# Reading the interface between a minibinder and a DUF6894 protein

Our starting design is a helical minibinder of 90 residues. It lies across a helix, several strands and a loop of its target, a DUF6894 domain-containing protein from Alphaproteobacteria.

Here is the target: MGRFYFHLKSAGVVIPDEEGQDLPSLSVAQCEALSSARELLANAIKAGRSELPESFVIADEEGRVLDTIQLATVRPKSLNK

And here is the starting binder: QREREYGSLRFRLYFASQFPELFEEAFRLPSEALYLLEYAYYGEKLSGEARRRVRRFVRDEERVRRVLSRLKSEEVRRRFLEAVEEFRRQ

Predicted structure:
Amino acid sequence: MGRFYFHLKSAGVVIPDEEGQDLPSLSVAQCEALSSARELLANAIKAGRSELPESFVIADEEGRVLDTIQLATVRPKSLNK
Amino acid sequence: QREREYGSLRFRLYFASQFPELFEEAFRLPSEALYLLEYAYYGEKLSGEARRRVRRFVRDEERVRRVLSRLKSEEVRRRFLEAVEEFRRQ
């Protein structure tokens, strides 16, 4: 169990997550970030948005970067399947 | 089927889909501020833990001011403050 922070990086600017979320493990945090990235991409496609965030950065309470999920490597969530 | 959890990344995504103009805020602000904005605009009732956290939040003037400094629209700030004042009277 740990507290994980999901920062959103876009165009060299970081949108900090100041609250965090308690999750059982880094593996769970990675799954949450990946699932959210897929949903974010699907929502952007539906809205016709051309500007997308670059990545989700997973950090711990000490600010250490534990992983980075690049949106460019993620497939959007299926809208009807 | 996961329900929206308090403070979860999924809740923040849901908020961003409802408030595209507040996309950055959806991922930055404390959940209490997001719940207050949903209340202010959609009348979404708060109950249980969410309500208790919001009631504590509105009495923390530093946290309220910090959120206000991050809201760029004057109309959004006004609606947020109205909701804050309403919860302060409860």

The structures are computed, so every effect on binding is a prediction, not a measurement.

On the binder's first helix, Leu9 and Leu13 settle around target Ser36, Leu40 and Phe56. On its second, Phe23 and Phe27 cover target Leu8. Beside this largely hydrophobic patch runs an acidic target loop, where Glu19 pairs with binder Arg12 and Arg53, and Glu18 with binder Arg70. We compare each variant with the best design so far, which we call the reference.

## Leu13Asp

We begin in the first helix, replacing Leu13, which rests against target Ser36, Glu39 and Leu40, with aspartate. The modelled interface deteriorates sharply, and the binder can no longer be placed reliably. A carboxylate is probably costly to bury beside a leucine, especially with an acidic neighbour.

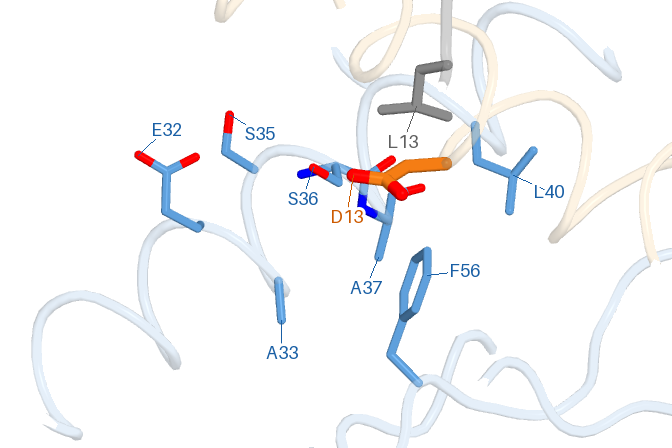
Leu13Asp is laid onto the earlier pose, with the old side chain gray, the new one orange, and target residues including Ser36, Leu40 and Phe56 blue. These views use one predicted model apiece and draw its polar contacts as dashes; only those that persist from model to model count as bonds in the text.

## Tyr6Phe

Binder Tyr6 sits in a loop and makes no consistent contact with the target. Removing its hydroxyl is predicted to be harmless, though of no real benefit. Phenylalanine finds no lasting partner either, which may be why so little changes. The starting design remains our reference.

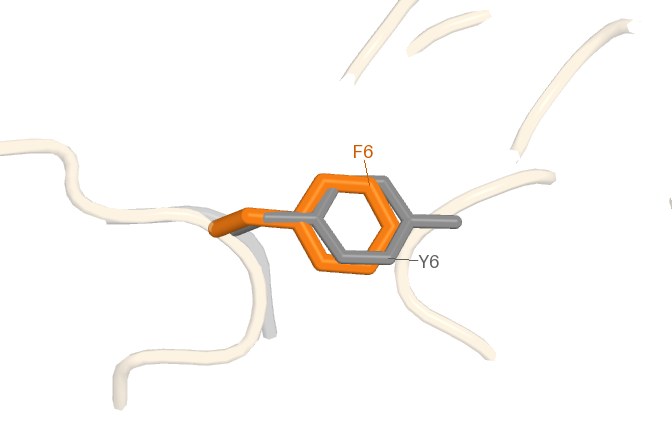
Tyr6Phe is shown with no target residue near enough to draw.

## Leu13Phe, Glu24Ser and Arg28Glu

Now Leu13, against the target helix, becomes phenylalanine. In the binder's second helix, Glu24, touching target Ile15, becomes serine, and Arg28, touching target Pro16, becomes glutamate. Together they are predicted to be very harmful, leaving no dependable arrangement. The ring may crowd the helix, or the acidic loop may repel the glutamate, but we cannot separate these effects.

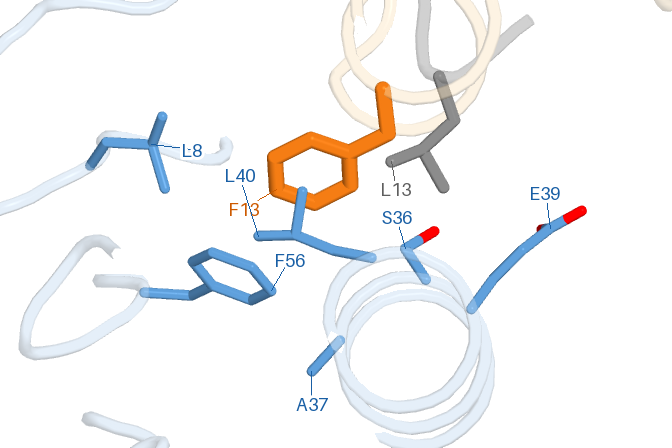
Leu13Phe appears among target Leu8, Ser36, Glu39, Leu40 and Phe56.

## Tyr6Phe, Phe23Trp and Glu24Arg

Here the unengaged Tyr6 again becomes phenylalanine. Phe23, which contacts target Leu8, Leu40 and Pro53, grows to tryptophan, and Glu24, beside target Ile15, becomes arginine. The modelled interface improves, and all three replacements enter the reference.

Trp23 keeps target Leu8 and reaches Arg49 and Glu51, while Arg24 keeps Ile15 and forms a salt bridge with Glu51. Elsewhere, binder Leu9 gains target Ala33, Arg10 pairs with target Glu32, and Phe27 reaches target Leu40, though Leu13 loses Ser36. The broader ring and the reversed charge plausibly suit the target loop around Glu51, but neither is tested alone.

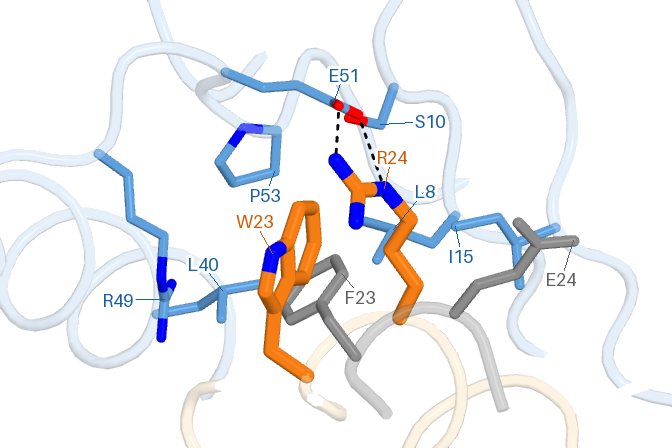
Phe23Trp and Glu24Arg are shown with target Leu8, Ile15, Arg49 and Glu51.

## Arg10Tyr

Binder Arg10, in the first helix, now has that salt bridge to target Glu32. What does tyrosine do here? It is predicted to be very harmful, and the binder's position becomes uncertain. A neutral ring cannot supply the charge pairing, and it may also fit poorly where a flexible chain lay.

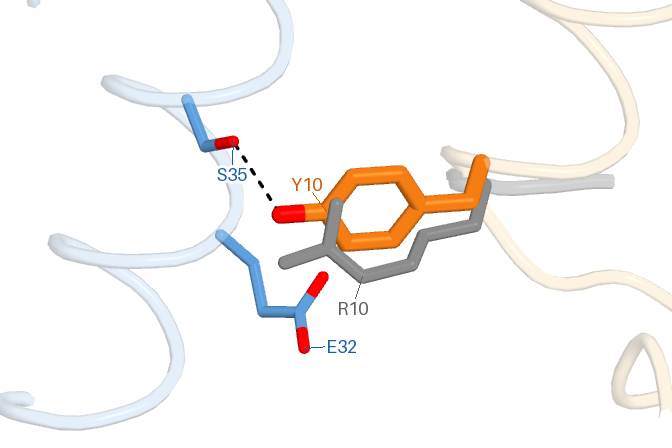
Arg10Tyr is drawn beside target Glu32 and Ser35.

## Trp23Ala

Binder Trp23 spans target Leu8, Arg49 and Glu51, and alanine cuts it back to a methyl group. The result is a large deterioration of the modelled interface, with no trustworthy placement to inspect. The likely cause is the loss of a broad surface linking the target's strand and loop.

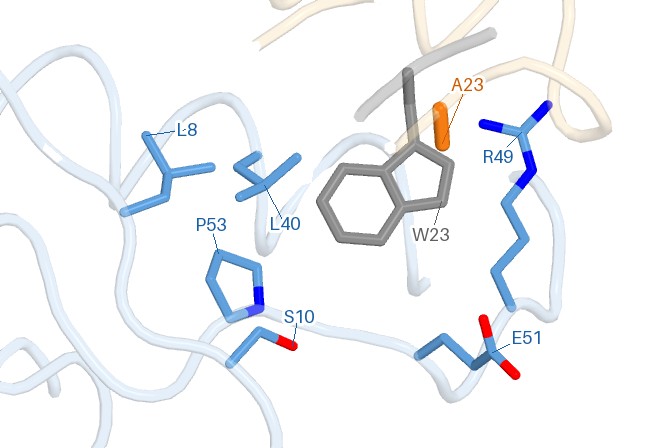
Trp23Ala appears with target Leu8, Leu40, Arg49, Glu51 and Pro53.

## Arg12Phe, Pro20Gly and Pro30Val

In this variant Arg12, paired with target Glu19, becomes phenylalanine. Two binder loop prolines also change: Pro20, grazing target Arg49, to glycine, and Pro30, grazing Glu19, to valine. The modelled interface deteriorates badly, and no clear binding mode emerges. A lost salt bridge and looser loops could both contribute.

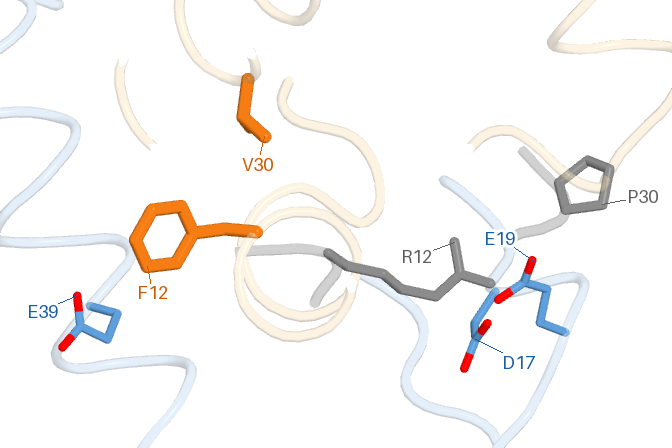
Arg12Phe and Pro30Val are shown with target Asp17, Glu19 and Glu39.

## Arg28Asn

Back in the second helix, Arg28 lies along target Ile15 and Pro16. Asparagine in its place is predicted to do great harm, and the complex is too uncertain for us to read its contacts. Presumably the short, neutral amide lacks both the reach and the charge that suit the edge of the acidic loop.

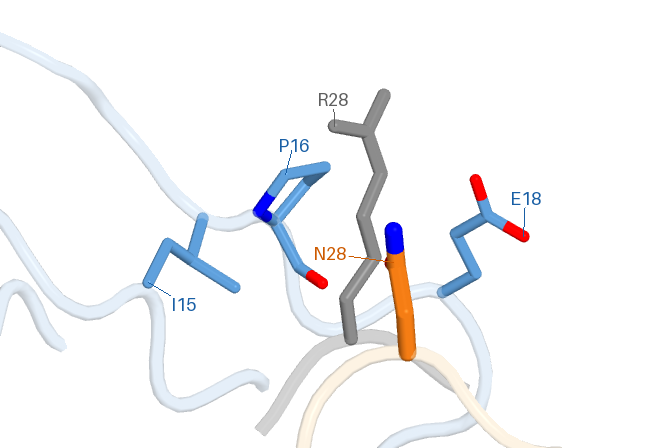
Arg28Asn is drawn near target Ile15, Pro16 and Glu18.

## Pro30Leu

Binder Pro30, in the loop before the third helix, only brushes target Glu19. Replacing it with leucine is predicted to be helpful, and this variant becomes the reference.

Leu30 now rests against Glu19, and salt bridges form from binder Arg28 to target Glu18 and from binder Arg53 to Glu19. Arg28 gives up target Ile15, and Leu9 loses a backbone hydrogen bond to target Gln21. Leucine probably covers the nonpolar stem of the glutamate, and freeing the backbone from proline may help the arginines line up.

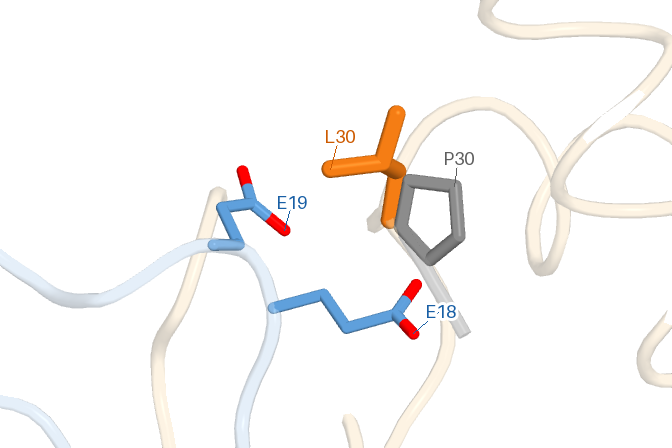
Pro30Leu appears beside target Glu18 and Glu19.

## Phe6Pro

The binder's Phe6 skims target Glu19, Gly20 and Gln21. With proline there, the modelled interface improves, so we carry this replacement forward too. Pro6 has only glancing contact with Glu19 and Gln21, so the contacts do not explain the gain. Perhaps proline steadies the loop leading into the first helix.

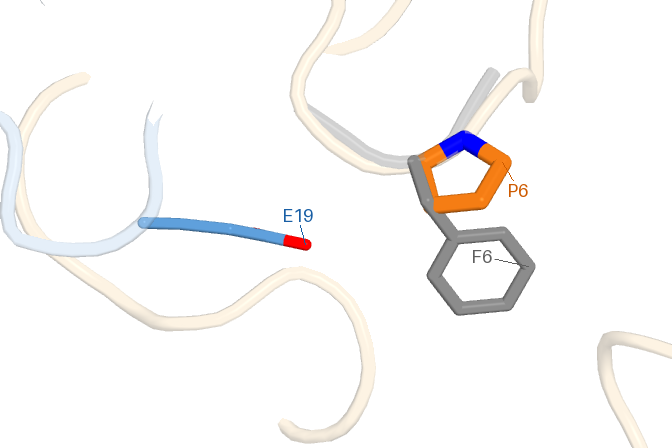
Phe6Pro is shown with target Glu19.

## Leu13Gln, Leu30Glu and Ser31Asn

Next, Leu13, on target Ser36, Glu39 and Leu40, becomes glutamine. Leu30, against target Glu19, becomes glutamate, and Ser31, hydrogen bonded to Glu19 through backbone and side chain, becomes asparagine. This combination is predicted to be severely harmful, and the binder finds no definite seat. Burying an amide, facing one acid with another and disturbing the serine's bonds are all plausible causes.

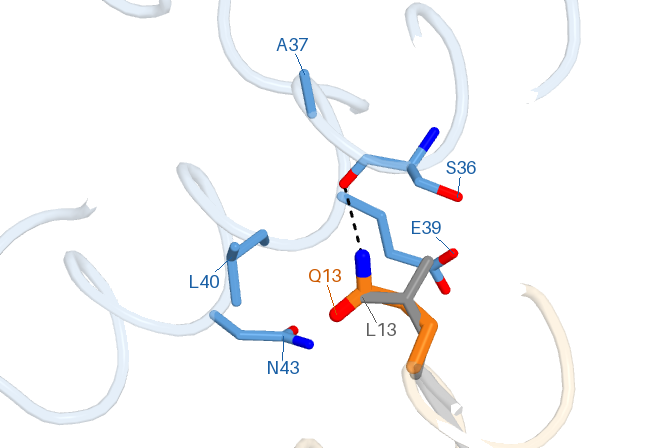
Leu13Gln is drawn among target Ser36, Glu39, Leu40 and Asn43.

## Pro6Tyr

Binder Pro6, lightly touching target Glu19 and Gln21, now returns to the original tyrosine. The modelled interface deteriorates markedly. Tyr6 just grazes Glu19, binder Arg12 loses a salt bridge to target Asp17, and Leu9 regains its backbone hydrogen bond to Gln21. Since proline outperforms both aromatic residues, backbone shape seems to matter more here than side chain area.

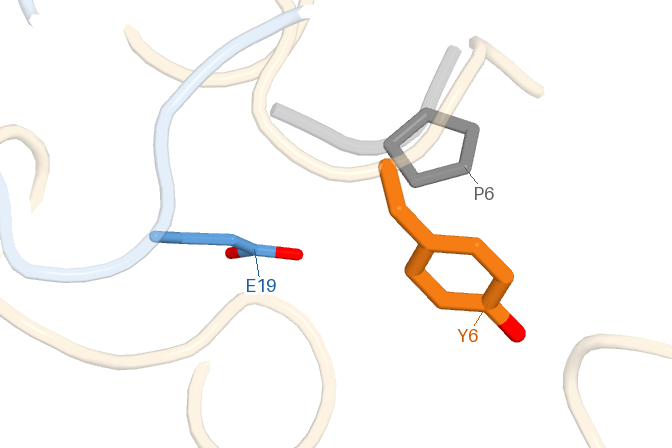
Pro6Tyr appears near target Glu19.

## Glu5Pro, Leu13Met and Phe27Ala

Here Glu5, a binder loop residue brushing target Gln21, becomes proline. Leu13, against the target helix, becomes methionine, and Phe27, covering target Leu8, Leu40 and Phe56, becomes alanine. The predicted harm is large, and the docking is left unresolved. Removing the ring probably leaves a hydrophobic gap, though the other replacements may share the blame.

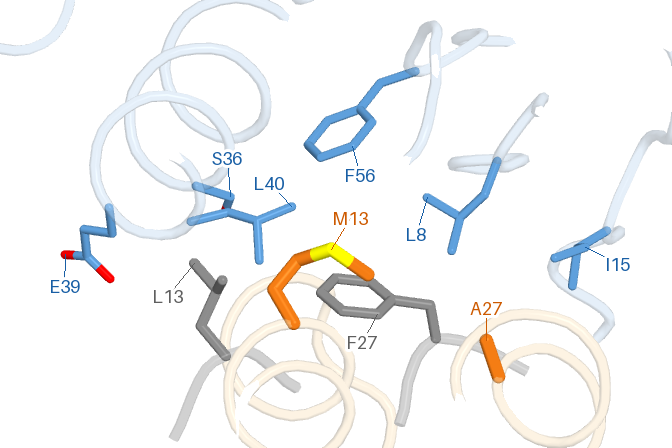
Leu13Met and Phe27Ala are shown with target Leu8, Ser36, Leu40 and Phe56.

## Glu5Asn

Take Glu5 alone, with its faint touch on target Gln21, and make it asparagine. The modelled interface deteriorates greatly. Asn5 keeps that faint touch, but binder Leu9 leaves target Phe56 and gains the backbone bond to Gln21, while Arg12 loses target Asp17. The local contact explains little, but the resemblance to Pro6Tyr suggests that this loop influences how the first helix sits.

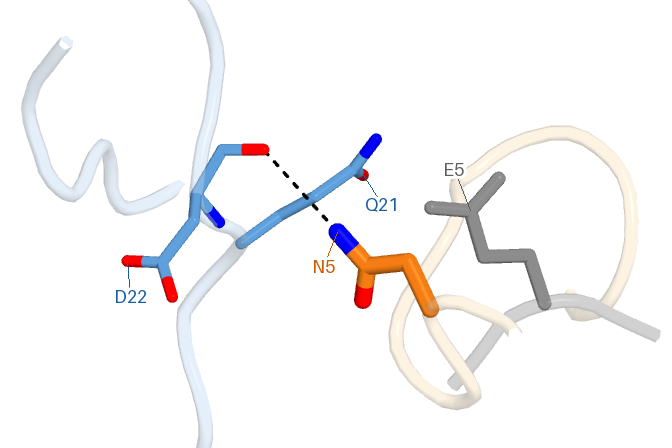
Glu5Asn is drawn beside target Gln21 and Asp22.

## Phe27His

Binder Phe27 lies over target Leu8, Leu40 and Phe56, and histidine offers a smaller, polar ring. The exchange is predicted to be very harmful.

His27 keeps Leu8, but trades Leu40 and Phe56 for target Ile15 and Asp17 and a hydrogen bond to the backbone of target Phe6. Binder Arg10 gains salt bridges to target Glu32 and Glu39 and a hydrogen bond to Ser35, while Leu13 loses target Glu39 and Trp23 loses target Arg49. Apparently the added polar contacts cannot make up for lost hydrophobic coverage.

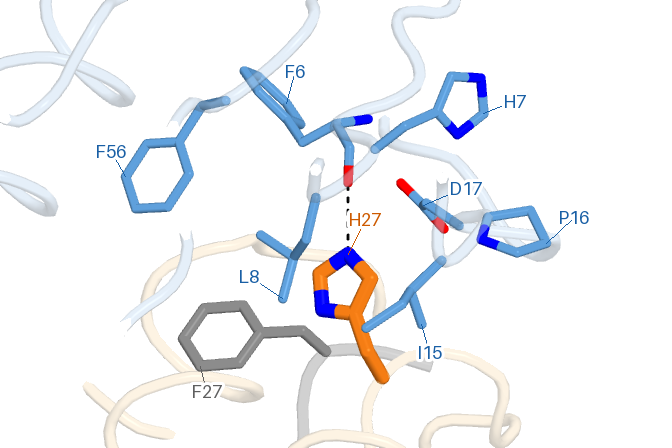
Phe27His appears among target Phe6, Leu8, Ile15, Asp17 and Phe56.

## Gly7Val

Binder Gly7, in the loop before the first helix, passes lightly over target Glu19, Gly20 and Gln21. With valine, the modelled interface deteriorates steeply and the binder's orientation is in doubt. A branched side chain may lack room, or may forbid a backbone turn that glycine allows.

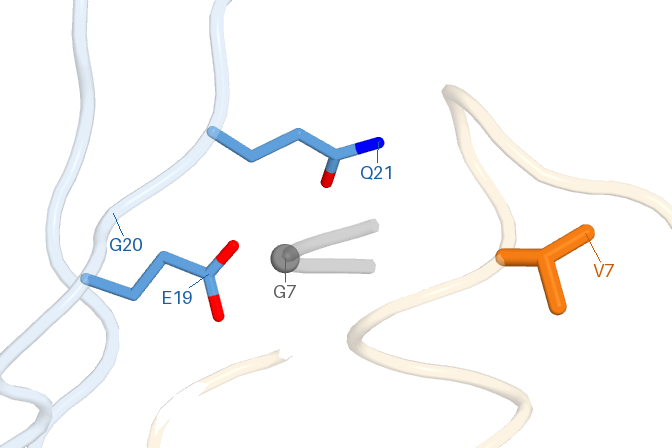
Gly7Val is laid onto the earlier pose beside target Glu19, Gly20 and Gln21.

## Tyr6Pro, Phe23Trp, Glu24Arg and Pro30Leu together

The best design overall is the reference reached with Phe6Pro: QREREPGSLRFRLYFASQFPELWREAFRLLSEALYLLEYAYYGEKLSGEARRRVRRFVRDEERVRRVLSRLKSEEVRRRFLEAVEEFRRQ

It differs from the start by these four replacements, and its modelled interface is much improved and predicted with confidence.

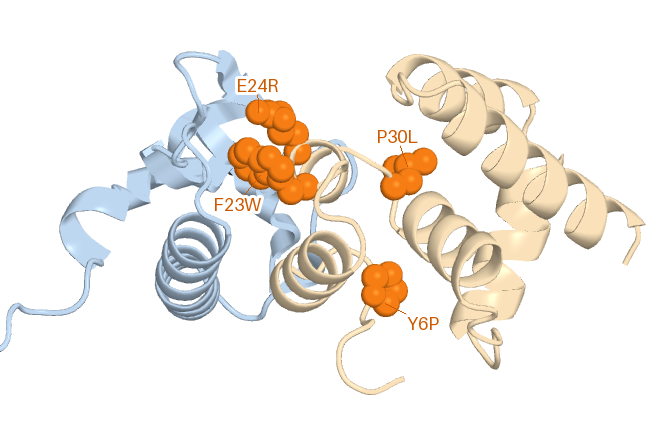
The final complex shows the target in pale blue and the binder in pale orange, with side chains that differ from the start as orange spheres.

So what does this target want? The predictions favor a hydrophobic centre, with binder Leu9, Leu13 and Phe27 covering the surface around target Leu8, Ser36, Leu40 and Phe56. Next to it, they favor a broad ring at binder position 23, against target Arg49 and Glu51, together with Arg24 to pair with Glu51.

Along the target's acidic Asp17, Glu18 and Glu19, the favored design places arginines at 12, 28, 53 and 70, with Leu30 for nonpolar contact and Ser31 for hydrogen bonding. The predictions also favor keeping binder Glu5, Pro6, Gly7 and Arg10, although they make little direct contact in the final complex.

What they disfavor is charge at position 13, a polar ring at 27, a small side chain at 23, a short neutral one at 28 and bulk at 7. And they caution against giving up hydrophobic coverage for extra polar contacts.